# Stepwise mutation of a minibinder against a bacterial LysM domain-containing protein

The target is a bacterial LysM domain-containing protein.

Target sequence: MSFKEKYNSLLTFAKDLGMRNTNVEEKTDALYIKGEVNTPYEKNIFWDKLKEIGGEAASDIKADISVLDNSIYHIHTVVKGETLSKIAKKYYDDANKYQIIFKANTDKLKNPDLIQIGQQLIIPKL

Starting binder sequence: DEFERELEELRREFEKLPSRLYDYEFENAMFLYEENRDNPRYIRRLIRRLRRYLRETRRRLRQ

The two are predicted to dock like this:
Amino acid sequence: MSFKEKYNSLLTFAKDLGMRNTNVEEKTDALYIKGEVNTPYEKNIFWDKLKEIGGEAASDIKADISVLDNSIYHIHTVVKGETLSKIAKKYYDDANKYQIIFKANTDKLKNPDLIQIGQQLIIPKL
Amino acid sequence: DEFERELEELRREFEKLPSRLYDYEFENAMFLYEENRDNPRYIRRLIRRLRRYLRETRRRLRQ
């Protein structure tokens, strides 16, 4: 199995993330992939998928994923059943950090309880 | 070799960062190391950039 075949689901995942300017080169030692995503969170979930396929060492793949907007961590689209506390748990592993998200989104939110399905919320870097 | 030792030190320092927000930063940078293995001036600049990143990140996390 070639490196491209082994990592095919990663390449599909990258496309689904909206990765741009993607360059993929199979060399004798590894698959080399470059690309650009919008946010640091998207780079992290790309790397999560990469490690899922390649294992912790992942020595047969090298990736250089650049980030368009490195001033924030992510932009989160609210889905059914979410609260700011659940969103903070998702991105910060700490539900108590919901205030950080609220303070970054006061243009859209009058209080922390007023999130709506489909809203795009800035998730700041800590 | 000296670069390999310095990069291993950096890897360990990056692993100590306390937030998922900084996961994979070292691994992502190693693409450039692999592309430039025969260019010691480039590797020295890469190491300096990674050290700067660690310092700035640690400072921000303390604030």

All structures and binding effects described here are computed predictions, and none has been measured.

## Step 1. Asn28 to Phe and Glu34 to Ser

When Asn28 to Phe and Glu34 to Ser enter the binder's second helix, predicted affinity falls sharply relative to the starting design, which remains the reference. Asn28 hydrogen-bonds to target Trp47 and the Ile65 backbone, while Glu34 rests against target Lys62. The variant cannot be placed reliably. Phenylalanine's inability to form those hydrogen bonds may contribute, but the two mutations are not separated.

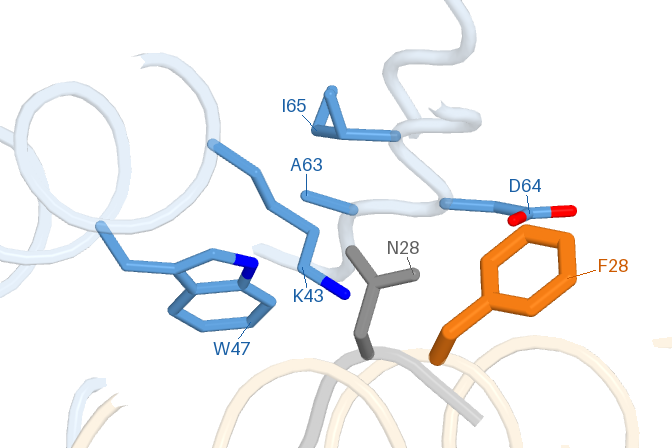
Asn28 to Phe, overlaid on the reference pose near target Trp47, Asp64 and Ile65, with the old side chain gray, the new one orange and target residues blue. Throughout, dashed lines are the polar contacts of just the one model drawn; the discussion ignores those that don't recur across predictions.

## Step 2. Glu34 to Tyr

As a result of Glu34 to Tyr, the binder gains predicted affinity. Glutamate touches only target Lys62, whereas tyrosine keeps that contact and also reaches Tyr32 on a neighboring strand. A broad aromatic ring probably covers this surface better than a carboxylate does. The variant becomes the reference.

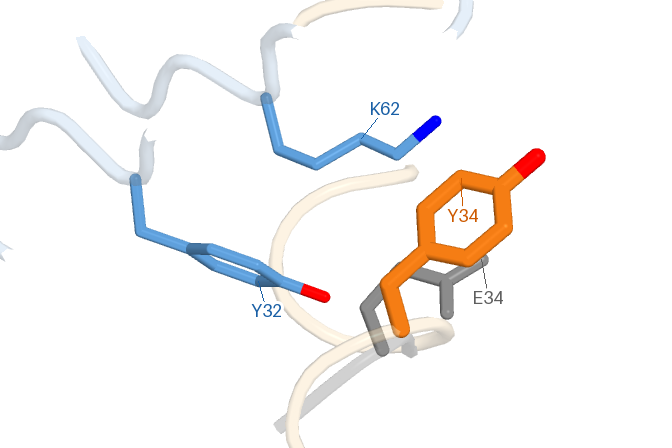
Glu34 to Tyr, with target Tyr32 and Lys62.

## Step 3. Glu27 to Asp

Our calculations indicate that Glu27 to Asp, in the second helix, favors complex formation. Both residues lie against target Trp47, but aspartate adds a salt bridge to target Lys51. The shorter, less flexible side chain may hold its charge in a more suitable position. Asp27 joins Tyr34 in the reference.

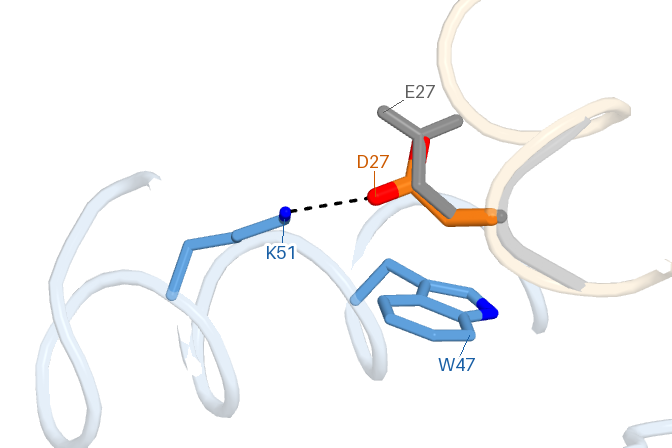
Glu27 to Asp, with target Trp47 and Lys51.

## Step 4. Leu21 to Gln

With Leu21 to Gln in the loop before the binder's second helix, predicted affinity drops steeply. In the reference, leucine nestles against target Tyr73 and Lys125. The variant has no dependable pose, so its contacts cannot be assessed. Losing nonpolar contact may be costly in this sequence context, and the mutation is not retained.

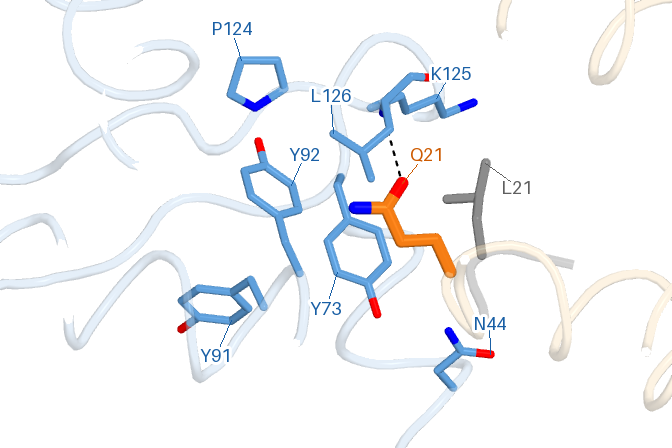
Leu21 to Gln, with target Asn44, Tyr73, Lys125 and Leu126.

## Step 5. Asn28 to Gln

Asn28 to Gln leads to a large loss of predicted affinity. Glutamine preserves the hydrogen bonds to target Trp47 and the Ile65 backbone, and also touches target Lys43. Elsewhere, however, binder Arg20 loses its backbone hydrogen bond to target Asn44, Leu21 leaves target Lys125, and Tyr24 loses its packing against target Asp48.

The extra methylene apparently lets the amide keep its partners only at the expense of neighboring contacts. The reference keeps Asn28.

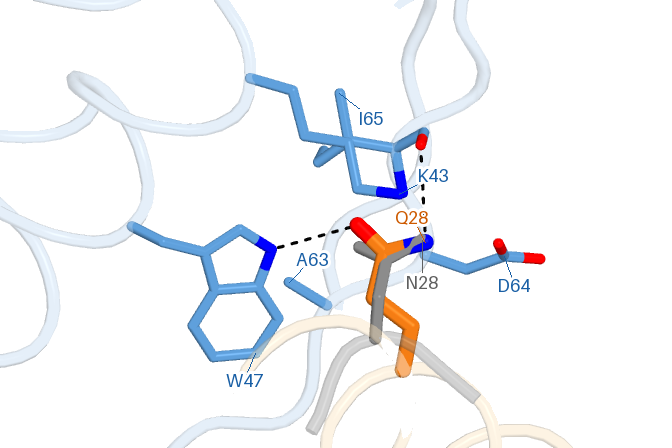
Asn28 to Gln, with target Lys43, Trp47, Asp64 and Ile65.

## Step 6. Tyr34 to Glu

The calculations indicate that Tyr34 to Glu strongly disfavors the complex. Glutamate still touches target Lys62 but gives up Tyr32, and binder Leu21 separates from target Lys125. This reversal of step 2, now with Asp27 present, supports a preference for the ring over the acid even beside a lysine. Tyr34 stays.

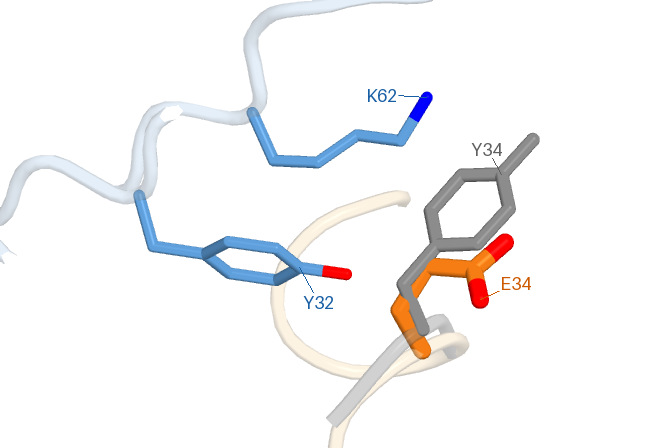
Tyr34 to Glu, with target Tyr32 and Lys62.

## Step 7. Leu21 to Gln and Glu25 to Phe

When the binder carries Leu21 to Gln and Glu25 to Phe, predicted affinity falls far below that of the reference. Gln21 keeps leucine's contacts and adds hydrogen bonds, from its backbone to target Asn44 and to the backbone of target Leu126. In the second helix, Phe25 finds no stable partner to replace the salt bridge between Glu25 and target Lys43.

The binder also shifts, with its Tyr24 moving from target Trp47 and Asp48 toward Pro40 and Lys43. The salt bridge may help hold the helix in register, although the shift cannot be assigned to either mutation. Neither is kept.

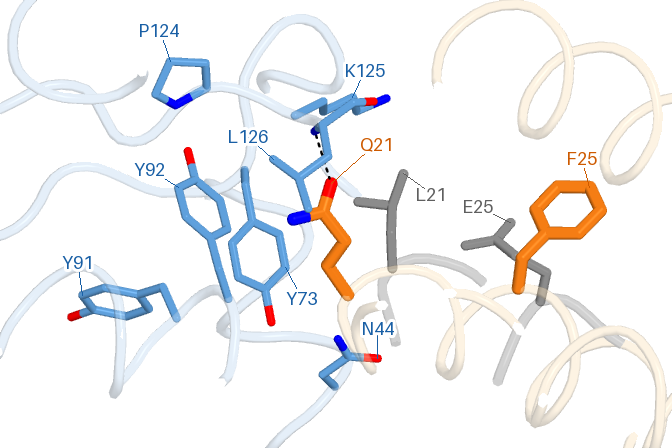
The Leu21 to Gln and Glu25 to Phe variant, with target Asn44, Tyr73, Lys125 and Leu126.

## Step 8. Glu25 to Arg

As a result of Glu25 to Arg, much of the predicted affinity is lost. The mutation replaces the acidic partner of target Lys43 with a positive charge, and no reliable binding mode emerges. Exchanging attraction for repulsion is a likely cause. The reference is unchanged.

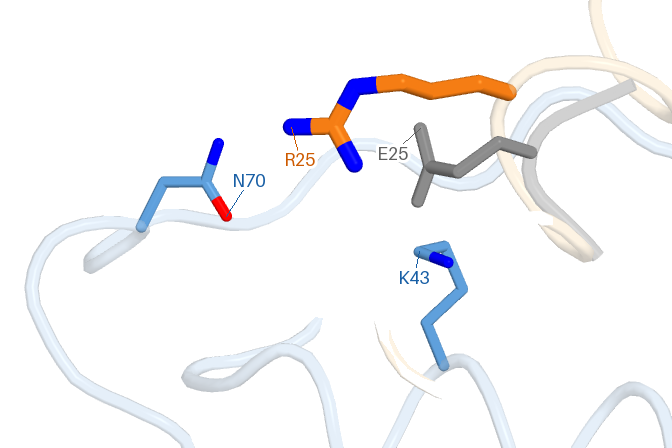
Glu25 to Arg, overlaid on the reference pose near target Lys43 and Asn70.

## Step 9. Tyr24 to Phe

Our calculations show Tyr24 to Phe, in the second helix, weighing heavily against complex formation. Tyrosine lies along a target helix, touching Asn44, Trp47, Asp48 and Lys51 and hydrogen-bonding to Asp48. The variant's placement is uncertain. Because only the hydroxyl is removed, that hydrogen bond appears to be an important anchor, and Tyr24 is retained.

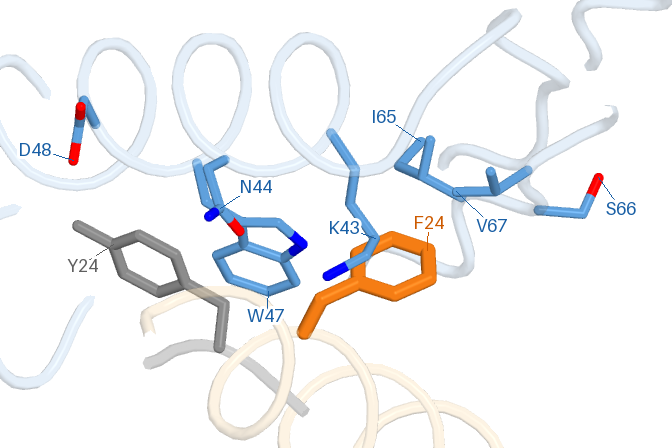
Tyr24 to Phe, overlaid on the reference pose near target Asn44, Trp47 and Asp48.

## Step 10. Asn28 to Tyr and Phe31 to Tyr

Introducing Asn28 to Tyr and Phe31 to Tyr greatly lowers predicted affinity. In the reference, Phe31 sits one helical turn beyond Asn28 and covers target strand residues Tyr32, Lys34, Lys62, Ala63 and Asp64. No trustworthy pose is obtained for the variant. A ring at position 28 may crowd target Trp47, and a hydroxyl at position 31 may lack a partner, but their effects cannot be distinguished. Both are discarded.

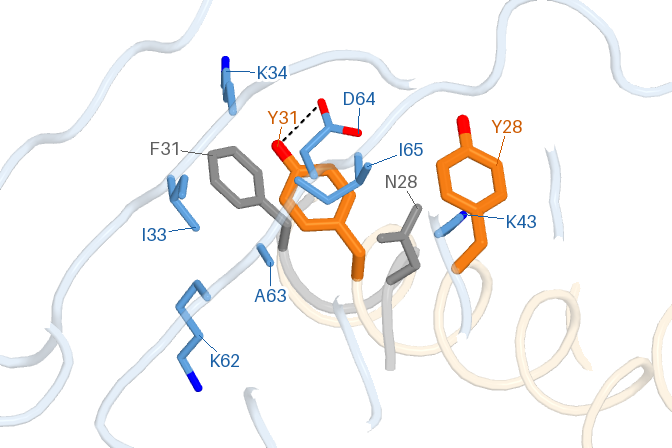
Phe31 to Tyr and Asn28 to Tyr, with target Lys34, Lys62, Asp64 and Ile65.

## Step 11. Asp27 to Glu and Arg37 to Glu

Following Asp27 to Glu and Arg37 to Glu, the binder loses predicted affinity. Glu27 keeps both the contact with target Trp47 and the salt bridge to Lys51, so that bridge alone does not explain the advantage of aspartate in step 3. In the loop after the second helix, Glu37 loses the salt bridge that arginine makes with target Asp29. Either mutation may contribute, and the reference keeps Asp27 and Arg37.

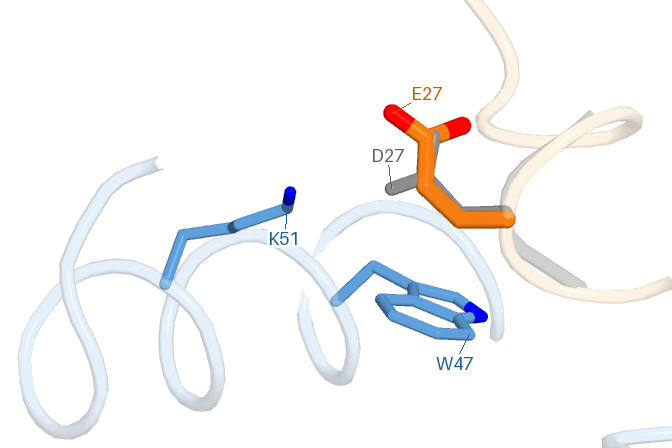
Asp27 to Glu, with target Trp47 and Lys51.

## Step 12. Asn28 to Arg

By our calculations, Asn28 to Arg is highly unfavorable to the complex. Asparagine's arrangement against target Trp47, Asp64 and Ile65 gives way to an unresolved pose, even though Asp64 might seem a suitable partner for arginine. Every larger residue tried here fares poorly, suggesting a site fitted to a short amide. Asn28 remains.

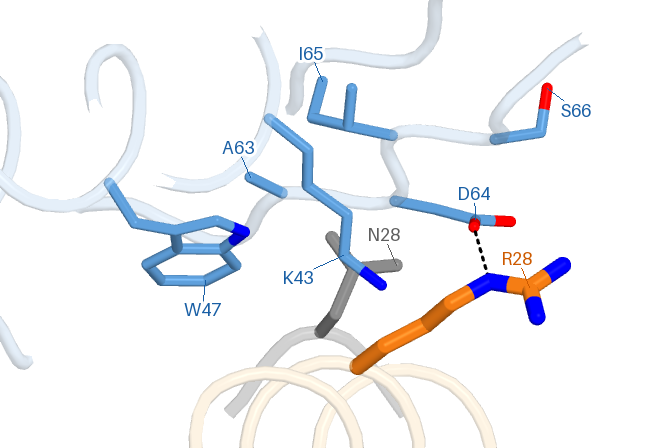
Asn28 to Arg, with target Trp47, Asp64 and Ile65.

## Step 13. Arg20 to Ser

With Arg20 to Ser in the loop preceding the second helix, predicted affinity falls. Arginine forms a salt bridge with target Asp48 and a backbone hydrogen bond to Asn44, whereas serine only grazes target Tyr92. Binder Leu21 also disengages from target Tyr73 and Lys125.

New hydrogen bonds, from the binder's Asp23 backbone to target Lys43 and from Asn28 to target Asp64, evidently do not compensate. Arg20 probably helps seat the whole loop, and it is kept.

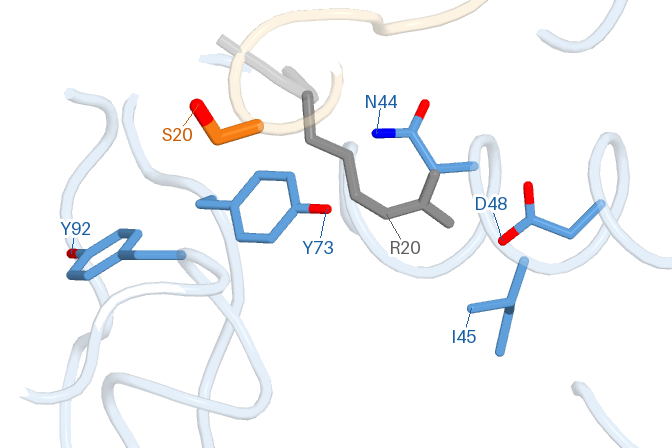
Arg20 to Ser, with target Asn44, Asp48 and Tyr92.

## Step 14. Leu21 to Gln and Asp23 to Glu

As a result of Leu21 to Gln and Asp23 to Glu, predicted affinity is gained. Gln21 preserves the contacts with target Tyr73 and Lys125, hydrogen-bonds through its backbone to Asn44, and both touches the terminal Leu126 and hydrogen-bonds to its backbone. Arg60, in the binder's third helix, also comes to rest against Leu126.

Early in the second helix, Asp23 has no persistent target contact, and Glu23 merely brings a like charge near target Asp48, so its contacts do not explain the gain. Yet Gln21 fares poorly without it in steps 4 and 7. Glutamate's greater helix propensity might steady the adjoining loop, although Glu23 is never tested alone. Both mutations enter the reference.

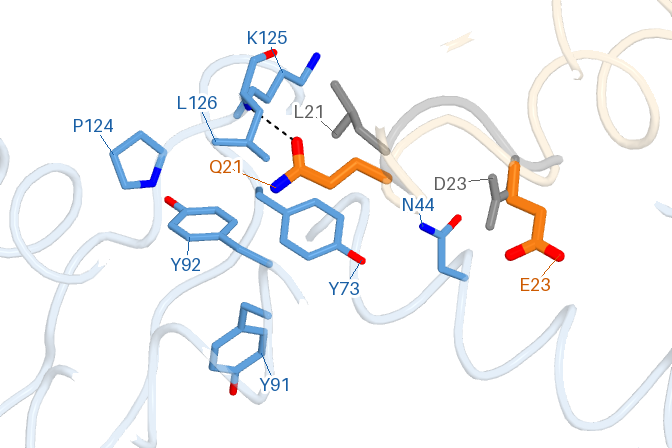
The Leu21 to Gln and Asp23 to Glu variant, with target Asn44, Tyr73, Lys125 and Leu126.

## Step 15. Glu25 to Arg and Phe31 to Tyr

The calculations indicate that Glu25 to Arg together with Phe31 to Tyr strongly disfavors binding. The mutations remove the acid paired with target Lys43 and add a hydroxyl to the ring covering the target strands, leaving no credible pose. Arg25 alone is damaging in step 8, so little can be concluded about Tyr31. Neither is carried forward.

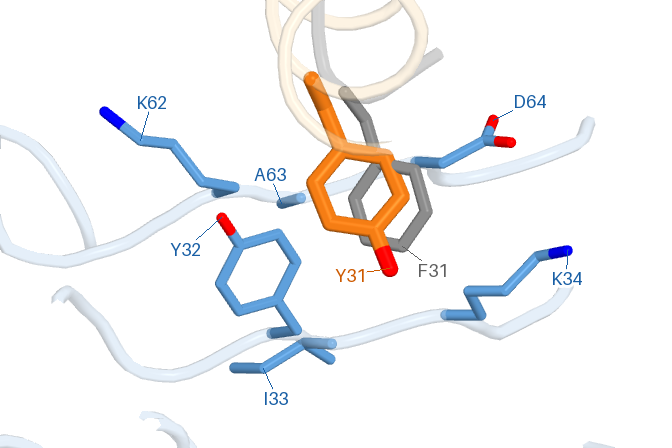
Phe31 to Tyr, overlaid on the reference pose near target Tyr32, Lys34, Lys62 and Asp64.

## Step 16. Gln21 to Glu and Tyr34 to Glu

When Gln21 to Glu and Tyr34 to Glu are placed in the binder, predicted affinity declines steeply. In this reference, Gln21 hydrogen-bonds to the backbone of target Leu126, and Tyr34 contacts target Lys62 but no longer Tyr32. The variant cannot be positioned with confidence. Glutamate lacks glutamine's side-chain hydrogen-bond donor, but Glu34 is already costly in step 6 and could account for the result. The reference stands.

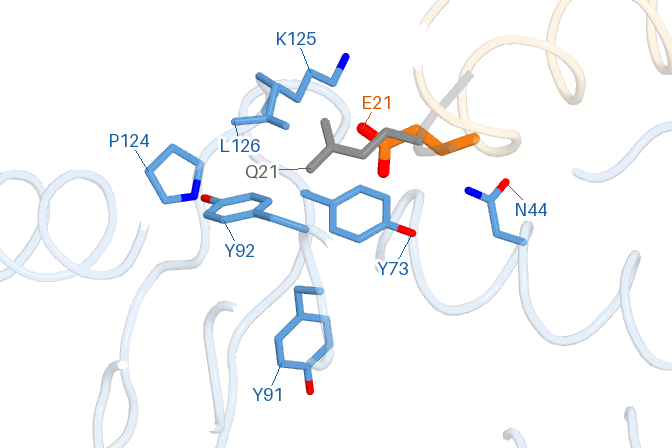
Gln21 to Glu, overlaid on the reference pose near target Tyr73, Lys125 and Leu126.

## Step 17. Glu25 to Phe

Glu25 to Phe results in a large loss of predicted affinity. The salt bridge to target Lys43 is no longer possible, and the model settles on no reliable pose. Since a neutral ring fares poorly just as arginine does, the negative charge itself probably matters, beyond simply avoiding repulsion. Glu25 is retained.

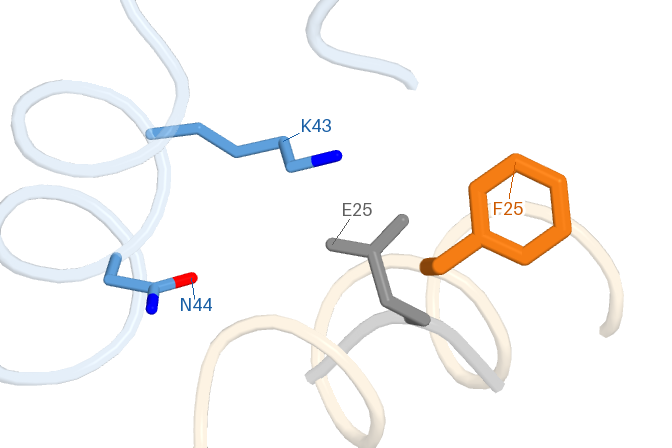
Glu25 to Phe, overlaid on the reference pose near target Lys43 and Asn44.

## Step 18. Tyr24 to Arg and Phe31 to Arg

Our calculations indicate that Tyr24 to Arg with Phe31 to Arg greatly disfavors complex formation. Tyr24 lies against the target helix and Phe31 against the target strands, and without them the pose is undetermined. Flexible, charged side chains probably substitute poorly for these rings, particularly near target Lys51, Lys34 and Lys62, although the individual costs are unknown. Neither mutation is kept.

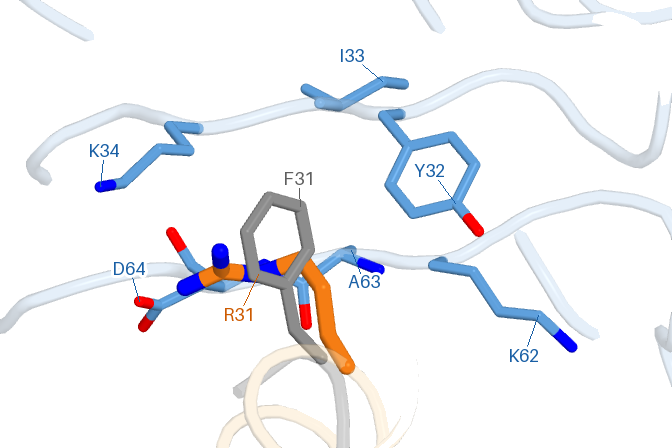
Phe31 to Arg, overlaid on the reference pose near target Tyr32, Lys34, Lys62 and Asp64.

## Final design and target preferences

The best design is that of step 14, which combines Leu21 to Gln, Asp23 to Glu, Glu27 to Asp and Glu34 to Tyr. It has a confidently modelled interface and is predicted to bind far better than the starting design.

Final binder sequence: DEFERELEELRREFEKLPSRQYEYEFDNAMFLYYENRDNPRYIRRLIRRLRRYLRETRRRLRQ

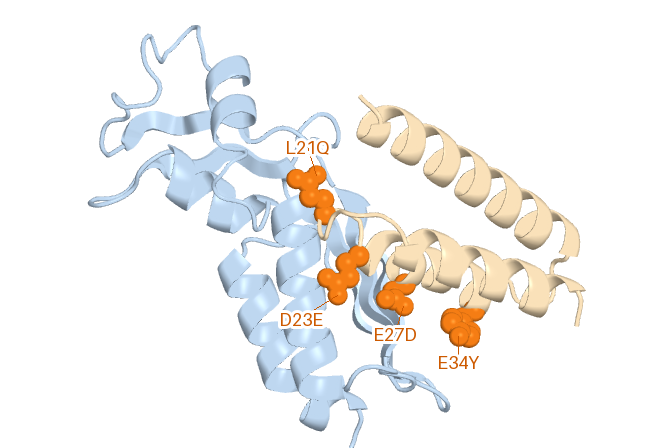
The final complex, with the target pale blue, the binder pale orange and the side chains that differ from the start as orange spheres.

The predictions favor an interface carried by the binder's second helix and the loop before it. Tyr24 supplies a ring and a hydroxyl for target Trp47 and Asp48, while Asn28 supplies a short amide for Trp47 and the Ile65 backbone. Over the target strands, tyrosine is preferred to glutamate at position 34. Phe31 is extensively engaged there, though never mutated alone.

Complementary charges surround these contacts. Binder Arg20 pairs with target Asp48, Glu25 with Lys43 and Asp27 with Lys51, and binder Arg37, less directly tested, pairs with Asp29. At the target's C-terminus, binder Gln21 is favored only in company with Glu23, and binder Tyr22, Arg60 and Leu61 also contact Leu126.

The predictions argue against enlarging Asn28, removing the Tyr24 hydroxyl, giving up the acid at position 25, shortening Arg20 to serine or placing glutamate at position 34. Even conservative mutations can be costly on this surface, where side-chain length and hydrogen-bond placement appear to matter alongside charge.